# Substitutions in a nanobody directed at a fungal cyclin-like protein

The nanobody covered a surface of a fungal cyclin-like domain-containing protein formed by helices and a neighbouring loop. All structures and binding outcomes here were computed, and none was measured in an assay.

Target sequence: MTISTKPNNTQTKKVVYDPISLSEYSSDIYKYMKELEIKLLPDPNYVEHQQEVTWSARTILINWIAEVHWKFRMQPETLYLTVNIIDRFLSVKSIKLNKFQLLGLCSLLISAKYEETVVPSIKDLVYMVNNMYTNEEIIQAERCVLVLLGFDLGYPGPMNFLRRISKADGYDTKTRTLAKYLIEITLLDEHFINCPPSVIASAAVLLARKILFNDHNWVK

Starting nanobody: QVQLVESGGGSVQAGGSLRLSCAASGSVSSIKAVGWFRQAPGKEREGVAALNKEFGVPYYANSVKGRFTVSLDNAKNTVYLQMNSLKPEDTALYYCAAMNRDTFWVLGPSEYDYWGQGTQVTVSA

Predicted structure:
Amino acid sequence: MTISTKPNNTQTKKVVYDPISLSEYSSDIYKYMKELEIKLLPDPNYVEHQQEVTWSARTILINWIAEVHWKFRMQPETLYLTVNIIDRFLSVKSIKLNKFQLLGLCSLLISAKYEETVVPSIKDLVYMVNNMYTNEEIIQAERCVLVLLGFDLGYPGPMNFLRRISKADGYDTKTRTLAKYLIEITLLDEHFINCPPSVIASAAVLLARKILFNDHNWVK
Amino acid sequence: QVQLVESGGGSVQAGGSLRLSCAASGSVSSIKAVGWFRQAPGKEREGVAALNKEFGVPYYANSVKGRFTVSLDNAKNTVYLQMNSLKPEDTALYYCAAMNRDTFWVLGPSEYDYWGQGTQVTVSA
Repeated sequence: MTISTKPNNTQTKKVVYDPISLSEYSSDIYKYMKELEIKLLPDPNYVEHQQEVTWSARTILINWIAEVHWKFRMQPETLYLTVNIIDRFLSVKSIKLNKFQLLGLCSLLISAKYEETVVPSIKDLVYMVNNMYTNEEIIQAERCVLVLLGFDLGYPGPMNFLRRISKADGYDTKTRTLAKYLIEITLLDEHFINCPPSVIASAAVLLARKILFNDHNWVK
Repeated sequence: QVQLVESGGGSVQAGGSLRLSCAASGSVSSIKAVGWFRQAPGKEREGVAALNKEFGVPYYANSVKGRFTVSLDNAKNTVYLQMNSLKPEDTALYYCAAMNRDTFWVLGPSEYDYWGQGTQVTVSA
């Protein structure tokens, strides 16, 4: 027990200066996040309604998007929202493979505008992807995606829930780091598409704890 | 190993057409994507057109969309670039390239493993 809890001494400070609404407000926010995560779940079987898109094609797209995301030094939340947008779009609209990469790119741009303080310009994005699309193509695709999704972008990704779990259970860096990795690999696997982010985060923490506490002494 | 040999370059006046060919030999069954690249004097090599073999989807740089067409003849292991409505700005050394990875970076030259020697295309005003 070497964790120094930051000046979050609840007994003295919170009673006097923050007596009420922050704690109660956090509970209401959590309830809202639980509602949104279900509302914004993609169809786990959407490939059955797609003419050209396969699960293999999705994996290739998400890997490529992750590379673009990394090159722009974006936040993890941006990547999770991007994948949610892609899956939700594909849940309601059939797309040809020649537009598939454009869908990925515009979804990343939408997510960056929603999550990032500094957003890549369309020019920078076009240049980064070897001038494959015009500014107009990206703008029109962006509008199409937003309209189709009803501008519902408030997806509470697994990182949001991971932070709440870590705060409640203490801040074990090793467990948190392994859990982040476990969450990240679920992006590539279609079996997790309809799994609520809160369940993904909780399961990742539980599994990370089992691995770290019993890595040399695994019990059946 | 894969060897690539380009042919079909030459000189043409603006508005003209040329057809480039790229014959592939060796371990051609491992190829996942083929592409055409060009390099003008003093400029970096840039992607022009590419074809992903698994998806069969052609990709084009914005500067050539509607004017150039990439195609593949599997029986001859030959990739073609049909270049119509040529402009002086299209003047460059054109390279054929291939890679054995599945990726959407198909117009990125750093992704390609095998390269031809290039064929010159010159478009006079």

Numbering is sequential along each chain, not by an antibody scheme. The covered surface included target helix residues A57, I60, L61, W64, E67, V68, K71, L97, F100 and Q101, and the target loop around M132. All substitutions were in the binder, and each mutant was made from and compared with the incumbent, the best design up to that point.

## Y59→L

Y59, in CDR2, packed against target M132. With leucine there, the predicted hold on the target loosened. No reliable pose emerged, suggesting that the smaller side chain could not replace the ring against the methionine.

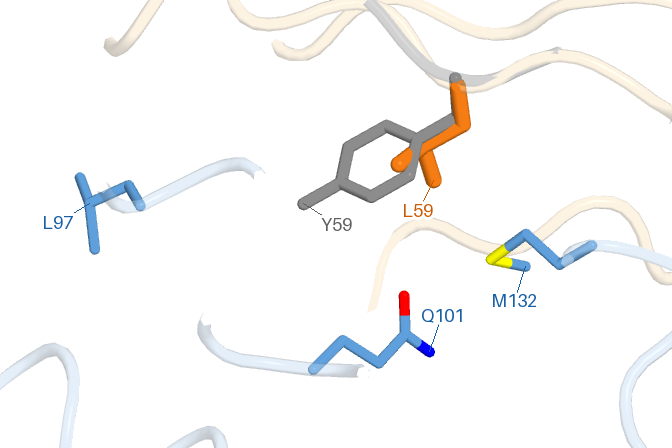
Y59→L overlaid on the earlier pose near target L97, Q101 and M132, with the old side chain gray, the new one orange and target residues blue. Throughout, dashed lines are the polar contacts of just the one model drawn; the text follows the consensus of the predictions, so the two can differ.

## T103→I and F104→N

In CDR3, T103 grazed target I60, while F104 lay against target I60, L61, W64, F100 and Q101 and hydrogen-bonded to Q101 through its backbone. The predicted result was a loss of binding. The mutant could not be placed with confidence. A small amide would suit this largely nonpolar patch poorly, although neither substitution was tested alone.

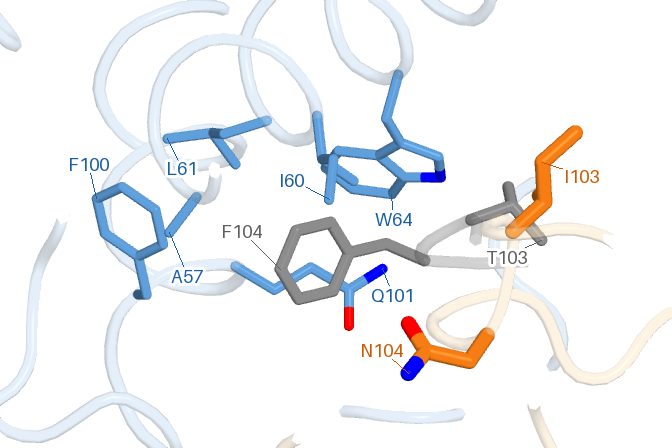
T103→I and F104→N overlaid on the earlier pose near target I60, L61, W64 and F100.

## F55→L and F104→Y

F55, in CDR2, touched target A57, I60 and L97, and F104 occupied the patch beside target W64. Together, the substitutions brought a large predicted improvement, and this mutant became the incumbent. L55 touched only I60, which binder E54 now also reached. Y104 kept the backbone bond and all the former packing except that with F100. These contacts did not explain the gain.

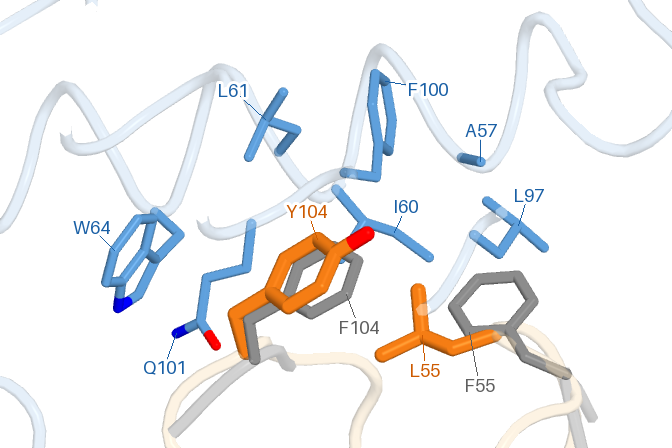
F55→L and F104→Y with target A57, I60, W64, L97 and Q101.

## W105→Q

W105, in CDR3, packed against target W64, E67, V68, K71 and M128 and hydrogen-bonded to E67. The glutamine mutant was predicted to bind far more weakly than the incumbent. Its pose was uncertain. Glutamine can donate a hydrogen bond but probably could not replace the indole's broad packing surface.

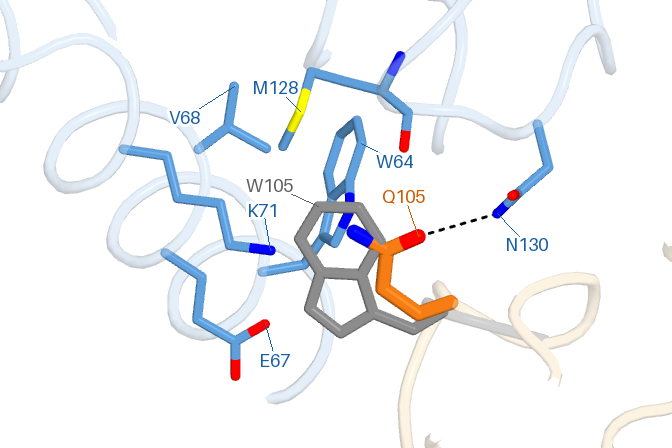
W105→Q with target W64, E67, V68, K71 and M128.

## E54→K

E54, in CDR2, hydrogen-bonded to target S56 and touched target I60. Lysine appeared to help modelled binding and was carried forward. It kept the I60 contact without the hydrogen bond. The charge reversal may have suited the surroundings, but no new salt bridge supported that reading.

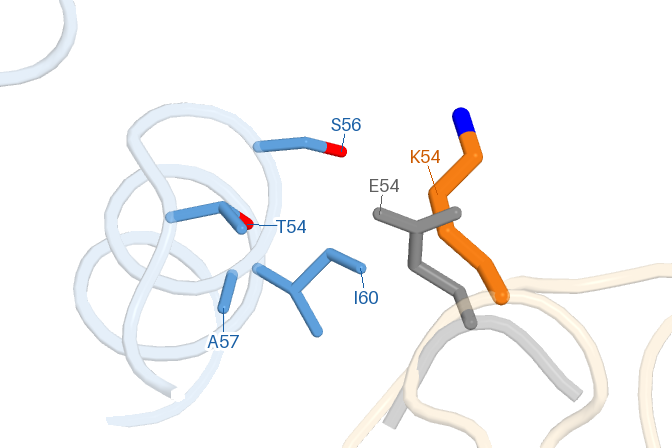
E54→K with target S56, A57 and I60.

## L55→E and L107→Y

L55 rested on target A57 and I60, and L107, in CDR3, on target N130 and M132. Predicted binding deteriorated sharply. No dependable pose was found. Either a carboxylate against nonpolar residues or a bulky ring against the loop could have been responsible.

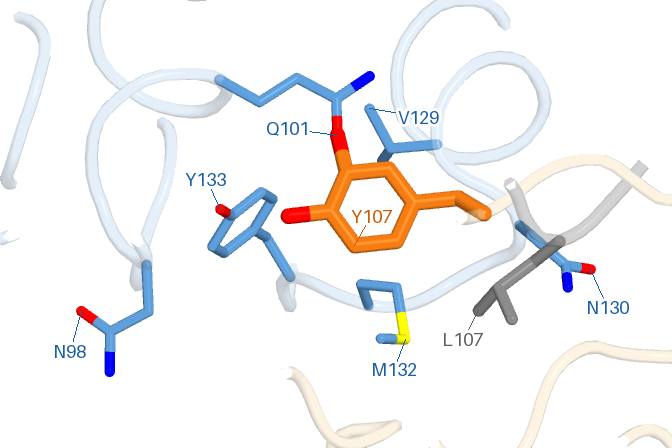
L107→Y with target Q101, N130, M132 and Y133.

## V57→I

V57, in CDR2, touched target L97. With isoleucine, the modelled grip on the target slackened. The new residue reached target N98 as well as L97, but binder L55 lost contact with target I60. The extra methyl group may have nudged CDR2 out of position.

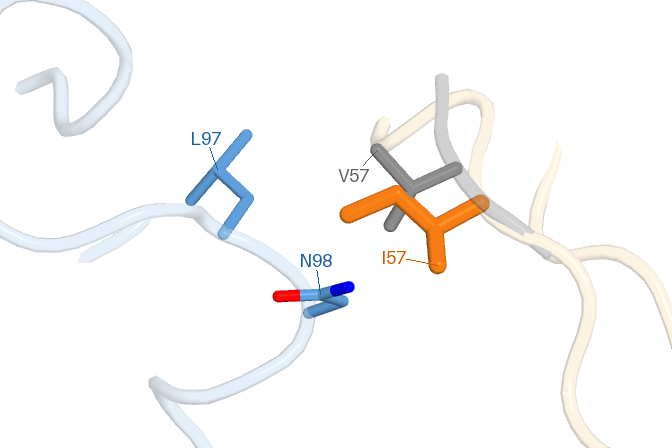
V57→I with target L97 and N98.

## Y104→F

Y104 packed against target I60, L61, W64 and Q101, with its backbone bonded to Q101. Reversion to phenylalanine was computed to be a large loss. F104 kept all these contacts and regained target F100, so the contacts offered no explanation. The mutant nevertheless isolated the hydroxyl as important, suggesting that tyrosine had contributed to the earlier gain with F55→L.

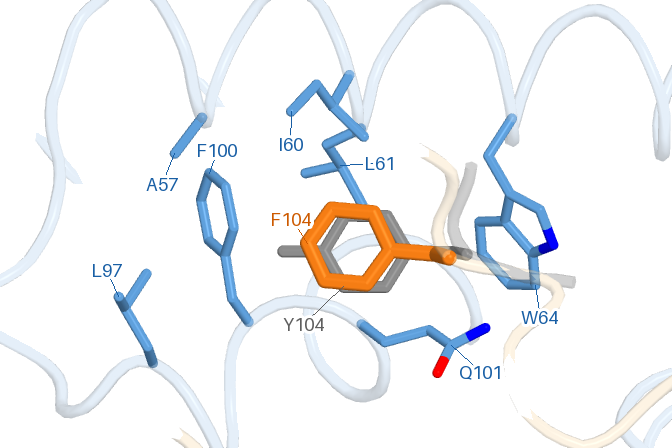
Y104→F with target I60, L61, W64, F100 and Q101.

## L107→I

L107 lay against target N130 and M132. Isoleucine was predicted to cause a severe loss of binding. The mutant had no reliable pose. Since the two residues are isomers, shape probably mattered more than hydrophobicity alone.

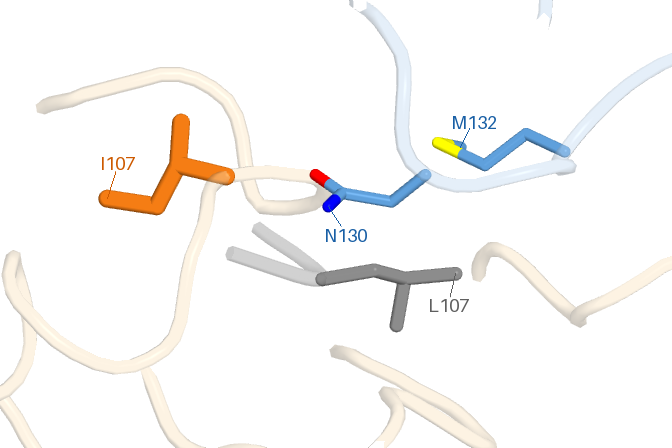
L107→I overlaid on the earlier pose near target N130 and M132.

## G108→S and D113→N

In CDR3, the G108 backbone hydrogen-bonded to target N130, while D113 made no lasting target contact. The mutant was a stronger predicted binder and replaced the incumbent. S108 kept the bond, and N113 stayed off the interface. Elsewhere, binder R101 formed a salt bridge with target E67, binder V106 met target M132, and binder V57 met target N98. Either substitution might have helped indirectly by settling CDR3.

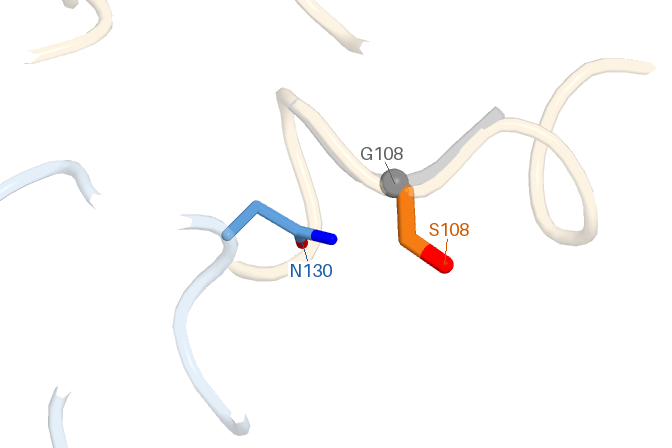
G108→S with target N130.

## A33→I

A33, in CDR1, had no persistent contact with the target. Isoleucine seemed to aid predicted binding and was retained. It made no steady contact either, and the bond from binder S108 to target N130 disappeared. Better packing within the nanobody was a possible cause, as the interface did not account for the gain.

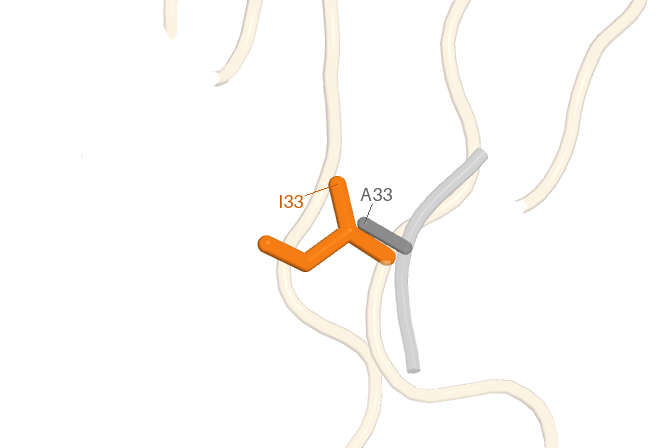
A33→I, with no target residue close enough to be drawn.

## Y104→L and N113→D

Y104 sat against target I60, L61, W64 and Q101, whereas N113 had no regular partner. Modelled binding fell far below that of the incumbent. L104 kept the same partners and backbone bond, and D113 remained off the interface. A preference for tyrosine would agree with Y104→F, but the restored charge at 113 could also have contributed.

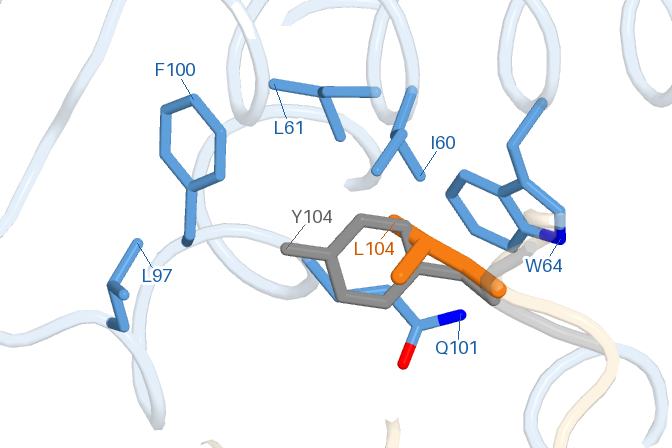
Y104→L with target I60, L61, W64 and Q101.

## W105→Y, V106→S and L107→I

W105 spanned target W64, E67, V68, K71 and M128, V106 touched target M132, and L107 touched both M132 and target N130. With all three replaced, the predicted hold loosened greatly. The pose shifted, leaving Y105 on M132, S106 without a steady partner and I107 on N130 alone. Binder N62 lost its backbone bond to target N131, while binder Y104 gained a bond to the backbone of target L97. Losing the indole's packing was a plausible cause, although L107→I had been damaging by itself.

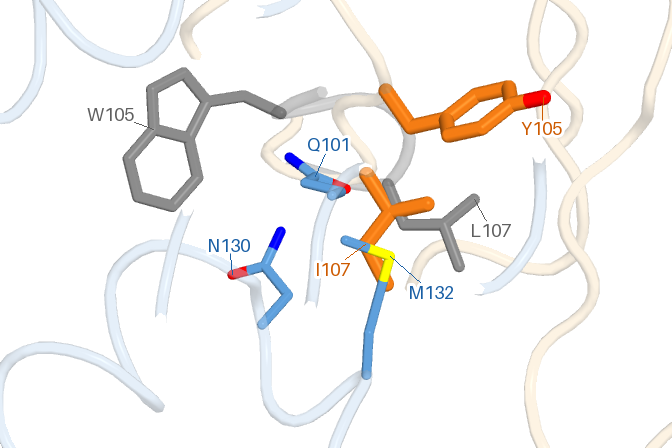
W105→Y and L107→I near target Q101, N130 and M132, with the old binder overlaid on the new pose.

## T103→P and L107→N

T103 lightly brushed target I60, W64 and E67, and L107 packed on target N130 and M132. The pair gave a large loss in computed binding. No trustworthy pose resulted. Proline may have distorted CDR3, or asparagine may have lacked leucine's nonpolar fit.

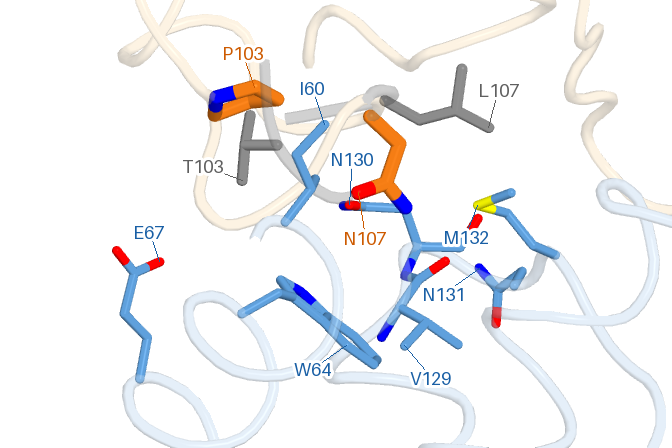
T103→P and L107→N overlaid on the earlier pose near target W64, E67, N130 and M132.

## N52→M, V57→T and N100→L

V57 touched target L97 and N98, while binder N52 (CDR2) and N100 (CDR3) had no stable target contacts. The substitutions were predicted to improve binding, and all three were carried forward. M52 reached target I60, T57 kept only L97, and L100 remained off the interface. Binder L55 moved from L97 to target A57 and I60. Fuller nonpolar cover of I60 may have helped, but no single substitution could be credited.

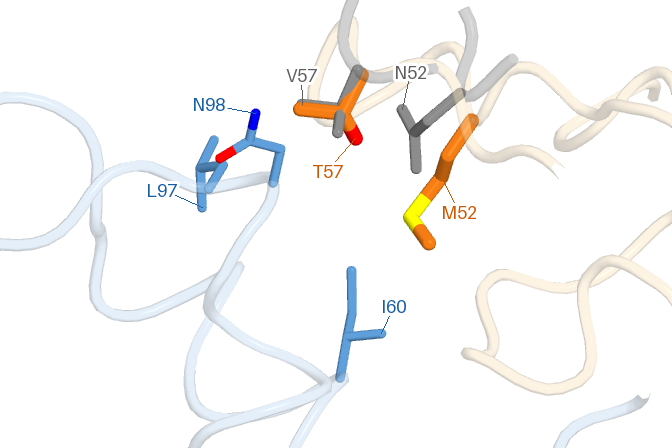
N52→M and V57→T with target I60, L97 and N98.

## T103→D

T103 made only glancing contact with target I60, W64 and E67. The aspartate mutant was a weaker predicted binder than the incumbent. Its carboxylate lay near that of E67, and repulsion probably outweighed a regained contact between binder L55 and target L97.

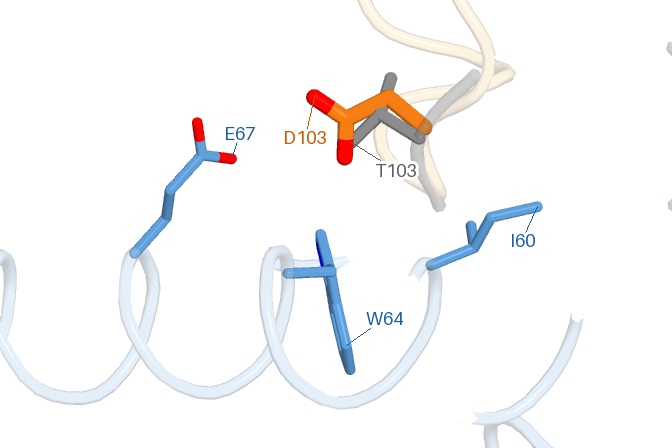
T103→D with target I60, W64 and E67.

## L55→M, Y59→P and S108→D

L55 packed on target A57 and I60, Y59 lay on target M132, and S108 grazed target N130. The combination appeared to hurt modelled binding. M55 added target F100, P59 added target Y133 and D108 still only grazed N130, while binder T57 lost target L97. Removal of the Y59 ring might explain the loss, as with Y59→L, but was not isolated here.

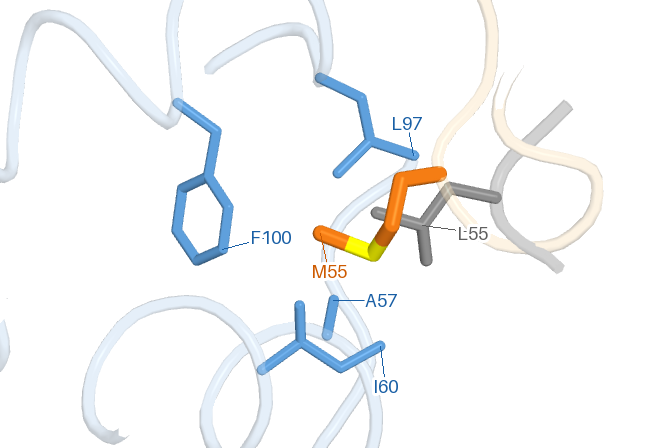
L55→M with target A57, I60, L97 and F100.

## Final design

The best design was the mutant that introduced N52→M, V57→T and N100→L. It also carried A33→I, E54→K, F55→L, F104→Y, G108→S and D113→N. It was predicted to bind far better than the starting nanobody, with a confidently modelled interface.

Final sequence: QVQLVESGGGSVQAGGSLRLSCAASGSVSSIKIVGWFRQAPGKEREGVAALMKKLGTPYYANSVKGRFTVSLDNAKNTVYLQMNSLKPEDTALYYCAAMLRDTYWVLSPSEYNYWGQGTQVTVSA

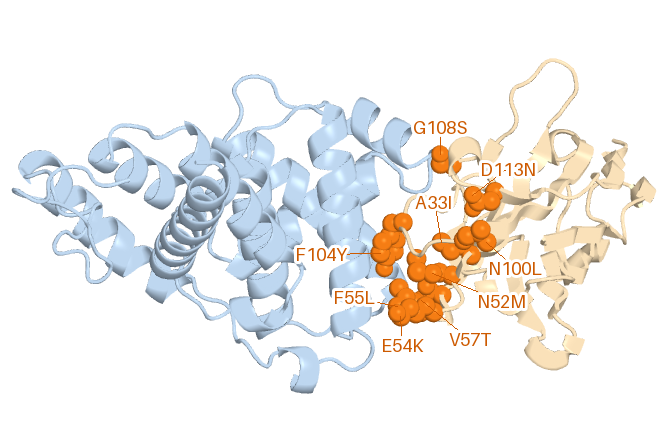
The final complex, with the target pale blue, the binder pale orange and side chains that differ from the start shown as orange spheres.

## What the predictions favor against this target

The predictions favored a CDR3 with tyrosine at 104 against target I60, L61, W64 and Q101, tryptophan at 105 across target W64, E67, V68, K71 and M128, and leucine at 107 against target N130 and M132. Even the conservative Y104→F and L107→I were costly. Target E67 accepted a hydrogen bond from binder W105 and a salt bridge from binder R101, whereas an acid at binder position 103 was disfavored.

In CDR2, the favored design placed nonpolar M52 and L55 on target I60, a small residue at 57 on target L97, and tyrosine at 59 on target M132. Lysine was preferred to glutamate at 54 and hydrogen-bonded to target S56 in the final model. Framework N62 and K65, never varied, bonded to the backbones of target N131 and M132 respectively, and K65 also paired with target E137. Away from the interface, isoleucine was preferred to alanine at binder position 33.

The predictions argued against shrinking the aromatic residues at 59, 104 and 105, reshaping L107, or enlarging residue 57 to isoleucine. Additional contacts alone were a poor guide to predicted binding.